# Nanobody swaps against a FeoA-like protein

The target is the ferrous iron transporter FeoA-like domain-containing protein from unclassified Acidobacteriota.

Target sequence: MEPQPDENRQGSEAGIRLVQLGRGDRGRMAAAELERDECQLLHALGLTDRCLLKVCKQGDPCIVQVRATRIGISQRLAERILVVPAESE

Starting nanobody, numbered sequentially along the chain: QVQLQESGGGLVQAGGSLRLSCAASGSTFGLYKMGWYRQAPGKEREFVAAIYTNGYTNYADSVKGRFTISRDNAKNTVYLQMNSLKPEDTAVYYCAVRVSPDDDYRYWGQGTQVTVSS

Predicted structure:
Amino acid sequence: MEPQPDENRQGSEAGIRLVQLGRGDRGRMAAAELERDECQLLHALGLTDRCLLKVCKQGDPCIVQVRATRIGISQRLAERILVVPAESE
Amino acid sequence: QVQLQESGGGLVQAGGSLRLSCAASGSTFGLYKMGWYRQAPGKEREFVAAIYTNGYTNYADSVKGRFTISRDNAKNTVYLQMNSLKPEDTAVYYCAVRVSPDDDYRYWGQGTQVTVSS
């Protein structure tokens, strides 16, 4: 789906912040308020748009699992990442 | 620590509506996630809907557009408004609650029967 101009970002949430997603819950990457180099780093680690992640441990770093790989994300970055929670079954 | 009581189930004709309630009592400060699951005879328990602390809601595809989850934080109660009910919605409906995002433990209610006759 093509992004809409700013209307959906003004005062609405399209998910929850990665730092707020509970331990053991899964979510799909939705949006991030990150610098371009930060986005490129996440992409290189496999954290691309709509990718499914599972929170293994909250904290600094926030440990998430993407497929078979566990990735540490600084809390500063995790505060700016928005995920859409995914319920299994 | 947390006790859950579902109510609002019953027998209803296809096309009808029911509203389920689940009241949480005990150590209920800051409920992270509240939700509904259902289990029909001979089938696995399946997800129906969830509502998070920030108000974000998620629904199973089979109920999207017909069911609405909501919560009343003052009463520590979650509701499931079920409209346009179909016979395939017949199941025992269970309330489930997670208190803390740091703890993956879930509290479950005893369940309430919903029966949709054609």
């Amino acid at each position: 789906m093509e992004p809409q101009p700013d209307e959906n970002r003004q005062g609405s949430e399209a998910g929850i912040r990665l730092v707020q997603l509970g331990r053991g819950d899964r979510g799909r990457m939705a949006a991030a308020e990150l610098e371009r180099d930060e986005c490129q780093l996440l992409h290189a680690l496999g954290l691309t748009d709509r990718c499914l992640l599972k929170v293994c441990k909250q904290g600094d770093p926030c440990i998430v699992q993407v497929r078979a790989t566990r990735i540490g994300i600084s809390q500063r970055l995790a505060e700016r990442i928005l995920v859409v929670p995914a319920e299994s079954e | 620590q947390v006790q859950l009581q579902e109510s609002g189930g019953g027998l209803v004709q296809a096309g009808g509506s029911l509203r389920l309630s689940c009241a949480a009592s005990g150590s209920t400060f800051g409920l992270y996630k509240m939700g509904w699951y259902r289990q029909a005879p001979g089938k696995e328990r399946e997800f129906v809907a969830a509502i998070y602390t920030n108000g974000y809601t998620n629904y199973a595809d089979s109920v999207k557009g017909r069911f609405t989850i909501s919560r009343d934080n003052a009463k520590n109660t979650v509701y499931l408004q079920m409209n346009s009910l179909k016979p395939e919605d017949t199941a025992v409906y269970y309330c489930a609650v997670r208190v803390s995002p740091d703890d993956d433990y879930r509290y479950w209610g005893q369940g309430t029967q919903v029966t949709v006759s054609s």

All structures and binding effects described here, however plausible, are computed predictions and not measurements.

## Variant 1

What is the expected affinity change when the binder takes Y56->F and R98->Y?

A large decrease from the starting design, which remains the baseline. There, Y56 in CDR2 rests against target A14, G15 and P85, while R98 in CDR3 hydrogen-bonds to the target's R23 backbone and forms a salt bridge with its D25. The variant cannot be placed reliably on the target. Losing the positive charge opposite D25 is a plausible cause, though Y56 loses its hydroxyl at the same time.

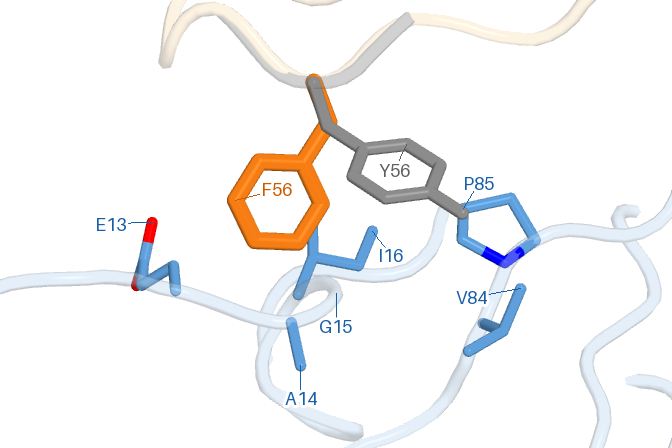
Y56->F overlaid on the baseline pose near target A14, G15 and P85, with the old side chain gray, the new one orange and target residues blue. These views use one predicted model apiece and draw its polar contacts as dashes; only those that persist from model to model count as bonds in the text.

## Variant 2

Is binding predicted to be tighter or looser after N54->S, P101->K and D104->S?

Neither, really, so the baseline stays. In CDR2, serine 54 gives up a hydrogen bond to the target's G15 backbone and only grazes its I16. In CDR3, lysine 101 keeps proline's backbone bond to target R23 and adds contact with Q20, while position 104 skims R23 either way. The loss and gain may offset each other.

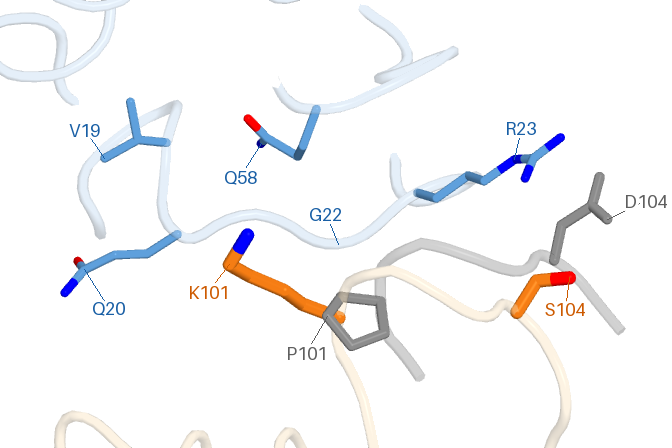
P101->K and D104->S beside target Q20, G22 and R23.

## Variant 3

How does a variant with K33->L, Y52->G and Y56->Q bind compared with the baseline?

It is predicted to bind far more weakly, and is dropped. K33 in CDR1 normally pairs with the acidic target residues D25 and E87. Y52 in CDR2 lies against target I16 and P85 and hydrogen-bonds to E87. No dependable pose emerges, but removing a charge and two aromatic rings probably costs both attraction and surface fit.

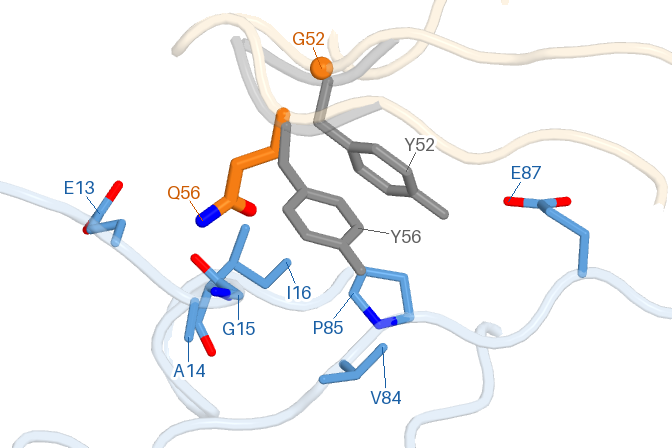
Y56->Q and Y52->G overlaid on the baseline pose near target G15, I16, P85 and E87.

## Variant 4

What consequence do A50->P and Y52->F have for binding?

Predicted binding becomes much weaker, and the baseline holds. The binder's A50 only brushes target E87, whereas Y52 hydrogen-bonds to it. Phenylalanine lacks the hydroxyl for that bond, and proline could distort the start of CDR2. With the variant's placement uncertain, either explanation remains possible.

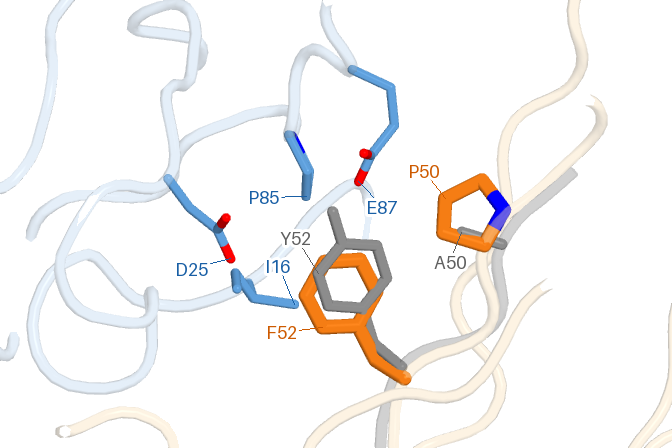
Y52->F and A50->P overlaid on the baseline pose near target I16, D25, P85 and E87.

## Variant 5

Do Y32->M, Y56->F and R98->G make a stronger or weaker binder than the baseline?

A far weaker one, by prediction, so none is kept. Y32 in CDR1 sits against target G22 and hydrogen-bonds to its backbone and to D25. The variant has no trustworthy pose, but methionine and glycine cannot reproduce the polar side-chain bonds of Y32 and R98, which likely leaves target D25 short of partners.

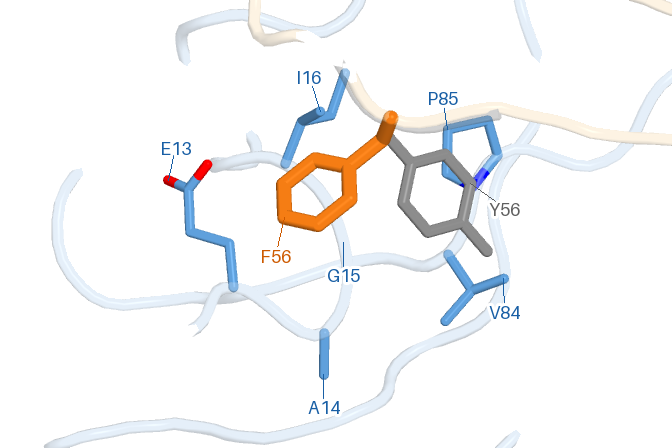
Y56->F overlaid on the baseline pose beside target A14, G15, I16 and P85.

## Variant 6

Are Y32->T, Y56->V and D102->G together favourable for binding?

No, they are predicted to be highly unfavourable and are discarded. D102 in CDR3 only skims target R23 and Q58, while both tyrosines lie against the target. The new contacts are uncertain, but short, branched threonine and valine probably cannot reach the surfaces that the rings cover.

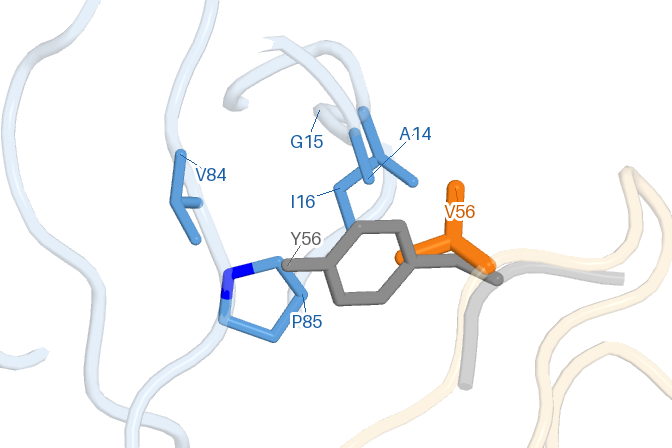
Y56->V with target A14, G15, I16, V84 and P85.

## Variant 7

What affinity change is expected from F29->S, P101->K and R106->V?

An increase, and this variant becomes the baseline. Binder positions 29 in CDR1 and 106 in CDR3 have no lasting contact with the target before or after, and position 101 keeps its backbone bond to target R23. The contacts therefore do not explain the gain. P101->K also appears in variant 2 without a net benefit, and no single swap can take the credit.

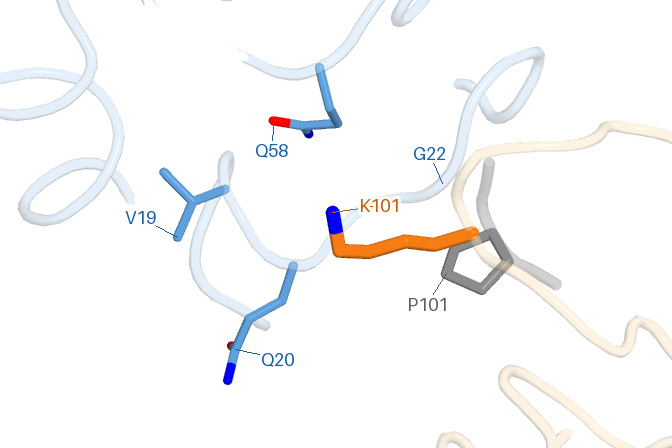
P101->K beside target V19, Q20, G22 and Q58.

## Variant 8

Tighter or looser binding after T53->D and N54->S?

Tighter, according to the prediction, and both CDR2 swaps join the baseline. Position 53 stays out of steady contact, and position 54 grazes target I16 and Q20 with either side chain. The gains appear elsewhere: binder Y32 adds a hydrogen bond to the target's Q20 backbone and contact with its L21, and binder N58 gains a hydrogen bond to target E87. The pair may act indirectly, letting the loops settle more closely.

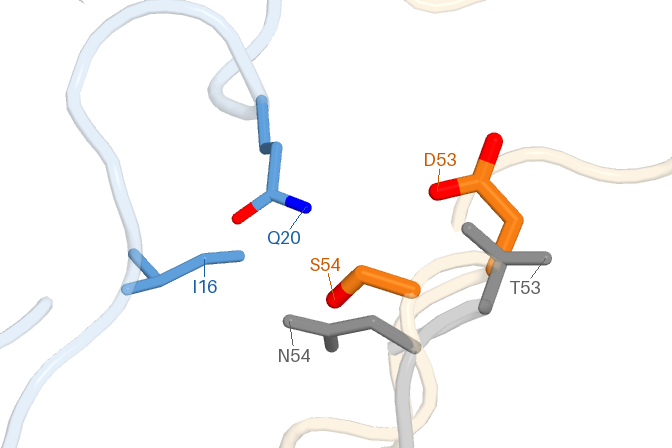
N54->S and T53->D near target I16 and Q20.

## Variant 9

How does binding with Y52->I, Y56->I and R98->K compare with the baseline?

It is modelled as much weaker, so the baseline stands. By now, binder Y56 covers target G11, G15, I16 and P85 and hydrogen-bonds to the G11 backbone. The variant finds no convincing placement. Isoleucine is hydrophobic but lacks tyrosine's flat face and hydroxyl. Lysine keeps the charge, yet may not span target R23 and D25 as arginine's broad tip does.

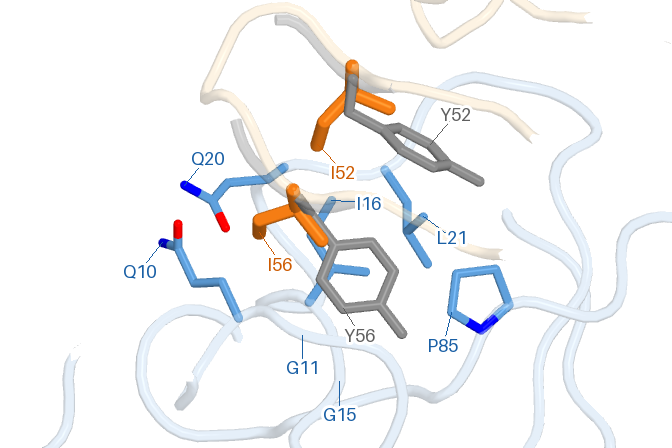
Y56->I and Y52->I overlaid on the baseline pose near target G11, G15, I16 and P85.

## Variant 10

What do Y32->H and D104->N do to binding?

Computed binding becomes far weaker, and neither is kept. Histidine preserves tyrosine's contacts with target L21, G22 and D25 but misses the hydrogen bond to the Q20 backbone. Binder position 104 goes from brushing target R23 and G24 to brushing only R23. Elsewhere, binder N58 loses its bond to target E87, while Y52 gains contact with target L21. The lost bonds may contribute, though the changes look modest for so large a drop.

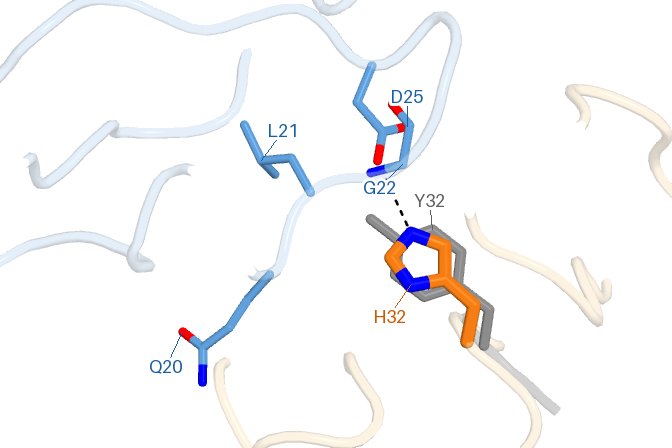
Y32->H among target Q20, L21, G22 and D25.

## Variant 11

Is the variant with G55->S and T57->F a stronger or weaker binder than the baseline?

Weaker in the prediction, so it is set aside. In CDR2, serine 55 makes a faint new contact with target Q10, and phenylalanine 57 leans on target G11 where threonine only grazes S12. Meanwhile, binder Y32 loses its hold on target Q20 and L21, and Y52 comes away from target I16. The added bulk may gain peripheral contact by unseating more useful residues.

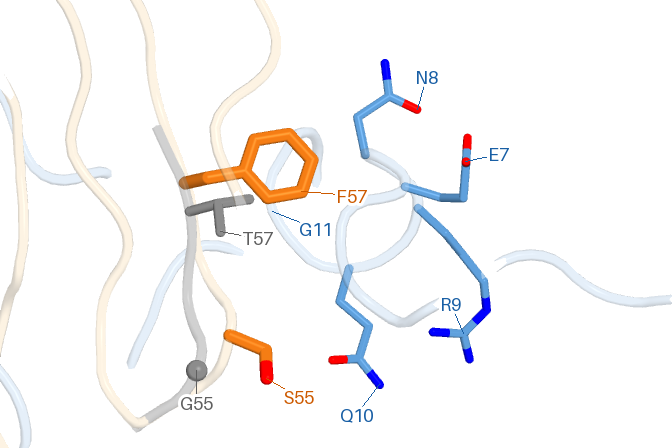
T57->F and G55->S beside the target stretch from E7 to G11.

## Variant 12

Is Y32->W with Y52->Q a favourable change for binding?

No, it is predicted to be strongly unfavourable, and the baseline is unchanged. Without a reliable pose, the reasons are inferred. Tryptophan is bulkier and lacks the hydroxyl that binder Y32 offers near target Q20, G22 and D25. Glutamine can hydrogen-bond but has no ring to lay against target I16 and P85.

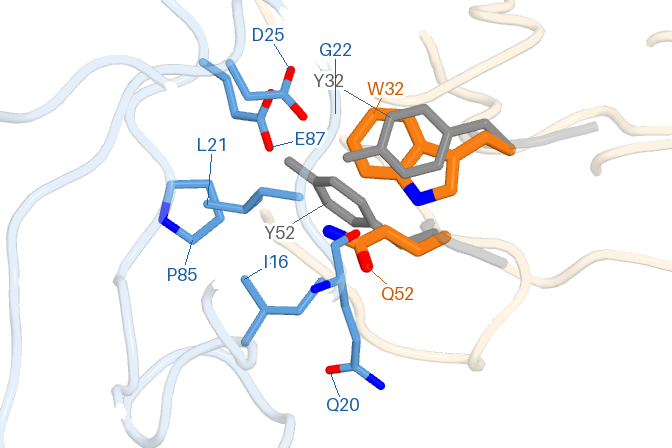
Y32->W and Y52->Q overlaid on the baseline pose near target I16, G22, D25, P85 and E87.

## Variant 13

What is the expected affinity change for K101->S with D104->Y?

A large decrease, so both are dropped. In the baseline, binder K101 hydrogen-bonds to the backbones of target V19 and R23 and lies along G22, while D104 has only glancing contact with target R23 and G24. The variant's pose is unresolved. Serine probably lacks lysine's reach, and a tyrosine at 104 might crowd CDR3.

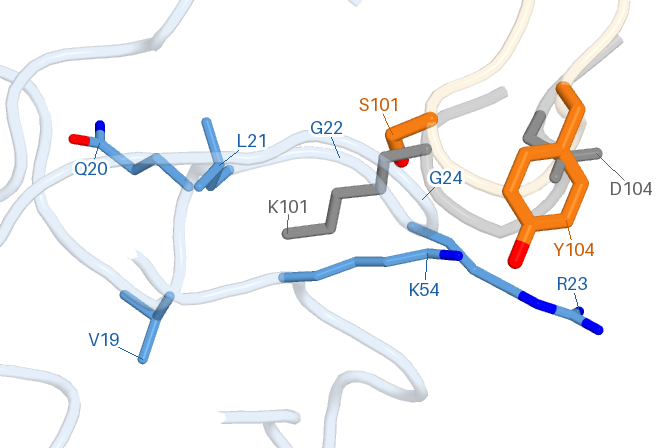
K101->S and D104->Y near target V19, G22, R23 and G24.

## Variant 14

Is binding tighter or looser after K33->N and Y56->F?

Much looser, as modelled, and the baseline stays. Neutral asparagine loses the salt bridges to target D25 and E87. Phenylalanine still meets target G15 and P85 but trades G11 and I16 for E13 and A14, forfeiting the hydrogen bond to G11. Binder N58 also loses its bond to target E87, and K101 its contact with target G22. The missing charge and hydroxyl may both matter.

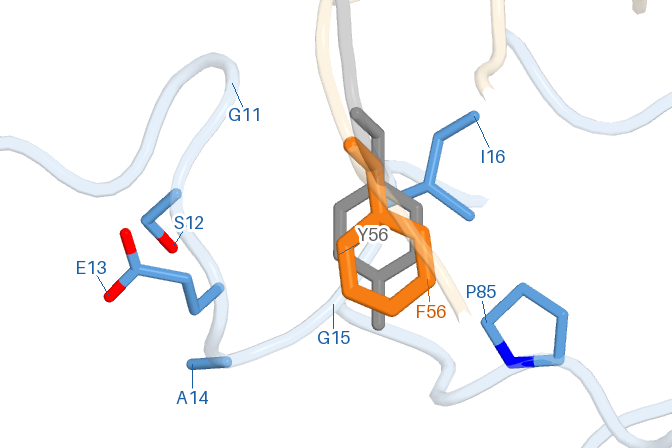
Y56->F beside target G11 through I16 and P85.

## Variant 15

Compared with the baseline, how does the variant with K33->G and Y56->T bind?

It is expected to bind far more weakly and is not carried forward. No credible pose is found. Glycine offers nothing to target D25 and E87, and threonine is probably too small to reach from target G11 to P85 as tyrosine does, despite having a hydroxyl.

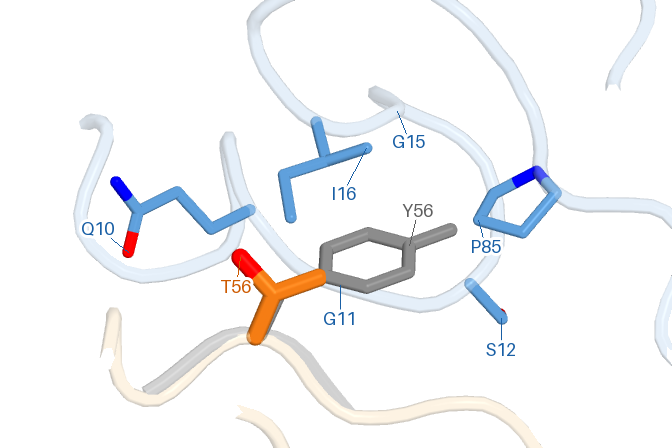
Y56->T overlaid on the baseline pose near target G11, G15, I16 and P85.

## Variant 16

What consequence do Y56->T, K101->S and D102->Q have for binding?

Predicted binding weakens greatly, leaving the baseline in place. The binder shifts, and none of the new residues holds steady contact, so the broad contacts of Y56 and K101 vanish along with D102's light touch on target R23. Binder Y32 also loses target Q20 and L21, and N58 its bond to E87. Shortening side chains in both CDR2 and CDR3 may remove the support that holds the pose.

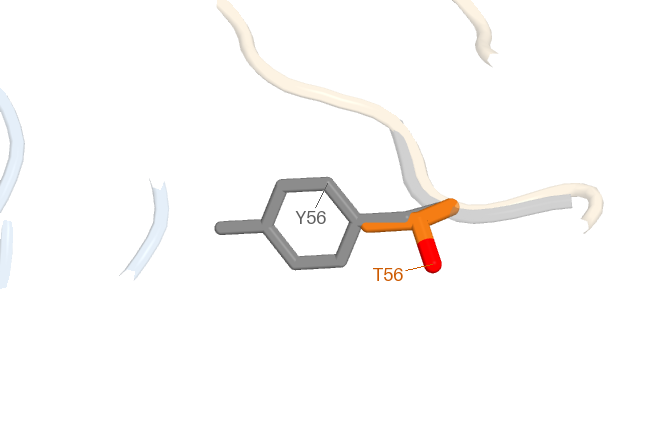
Y56->T with the baseline binder overlaid on the new pose, and no target residue close enough to draw.

## Variant 17

Do A50->N, Y52->E and N58->S give a stronger or weaker binder than the baseline?

A much weaker one is predicted, and it is discarded. All three CDR2 positions lie by target E87, with Y52 and N58 hydrogen-bonding to it and N58 also bonding to the target's P85 backbone. The variant cannot be positioned with confidence. Glutamate removes the ring and may repel E87, while serine may be too short to replace N58.

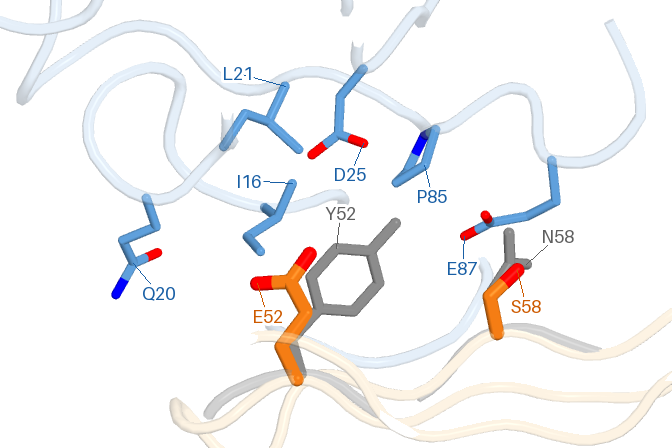
Y52->E and N58->S overlaid on the baseline pose near target I16, P85 and E87.

## Variant 18

Is R98->Y with K101->Y favourable for binding the target?

No, the prediction is very unfavourable, and the baseline is retained. These swaps replace flexible, positive CDR3 side chains with neutral rings. No firm pose results, but tyrosine cannot form R98's salt bridge with target D25 and may fit poorly where K101 follows target V19, G22 and R23.

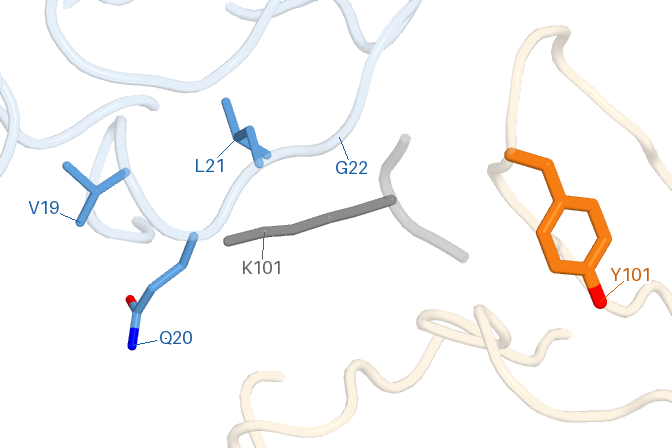
K101->Y overlaid on the baseline pose beside target V19, Q20, L21 and G22.

## What the target wants

The best design is variant 8, which carries F29->S, T53->D, N54->S, P101->K and R106->V. It is predicted to bind far better than the start, with moderate confidence in its modelled interface.

Final sequence: QVQLQESGGGLVQAGGSLRLSCAASGSTSGLYKMGWYRQAPGKEREFVAAIYDSGYTNYADSVKGRFTISRDNAKNTVYLQMNSLKPEDTAVYYCAVRVSKDDDYVYWGQGTQVTVSS

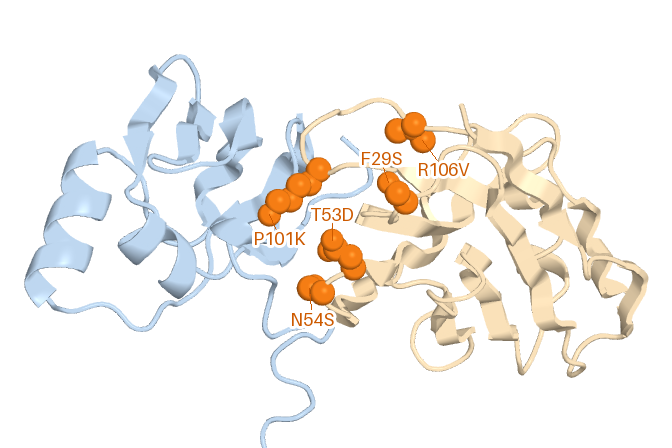
The final complex, with the target pale blue, the binder pale orange and side chains that differ from the start as orange spheres.

The predictions favor long, positive side chains facing the target's acids: binder K33 for D25 and E87, and R98 for D25. They also favor tyrosines at binder positions 32, 52 and 56, each combining ring contact with hydrogen bonding. Y32 covers target L21 and G22, Y52 covers I16 and P85, and Y56 extends from that patch to G11 and G15. Every variant altering any of these five positions fares far worse, although none is tested alone.

Around them, the binder's long K101 follows the target backbone at V19, G22 and R23, and its polar N58 links target P85 and E87. Framework residues Y37 and F47, never varied, also meet E87.

The predicted gains come from sets of swaps that leave this core intact and mostly change residues with little direct contact. The combinations to avoid are those that neutralize its positive charges, strip its tyrosines of rings or hydroxyls, or add bulk on both sides of Y56.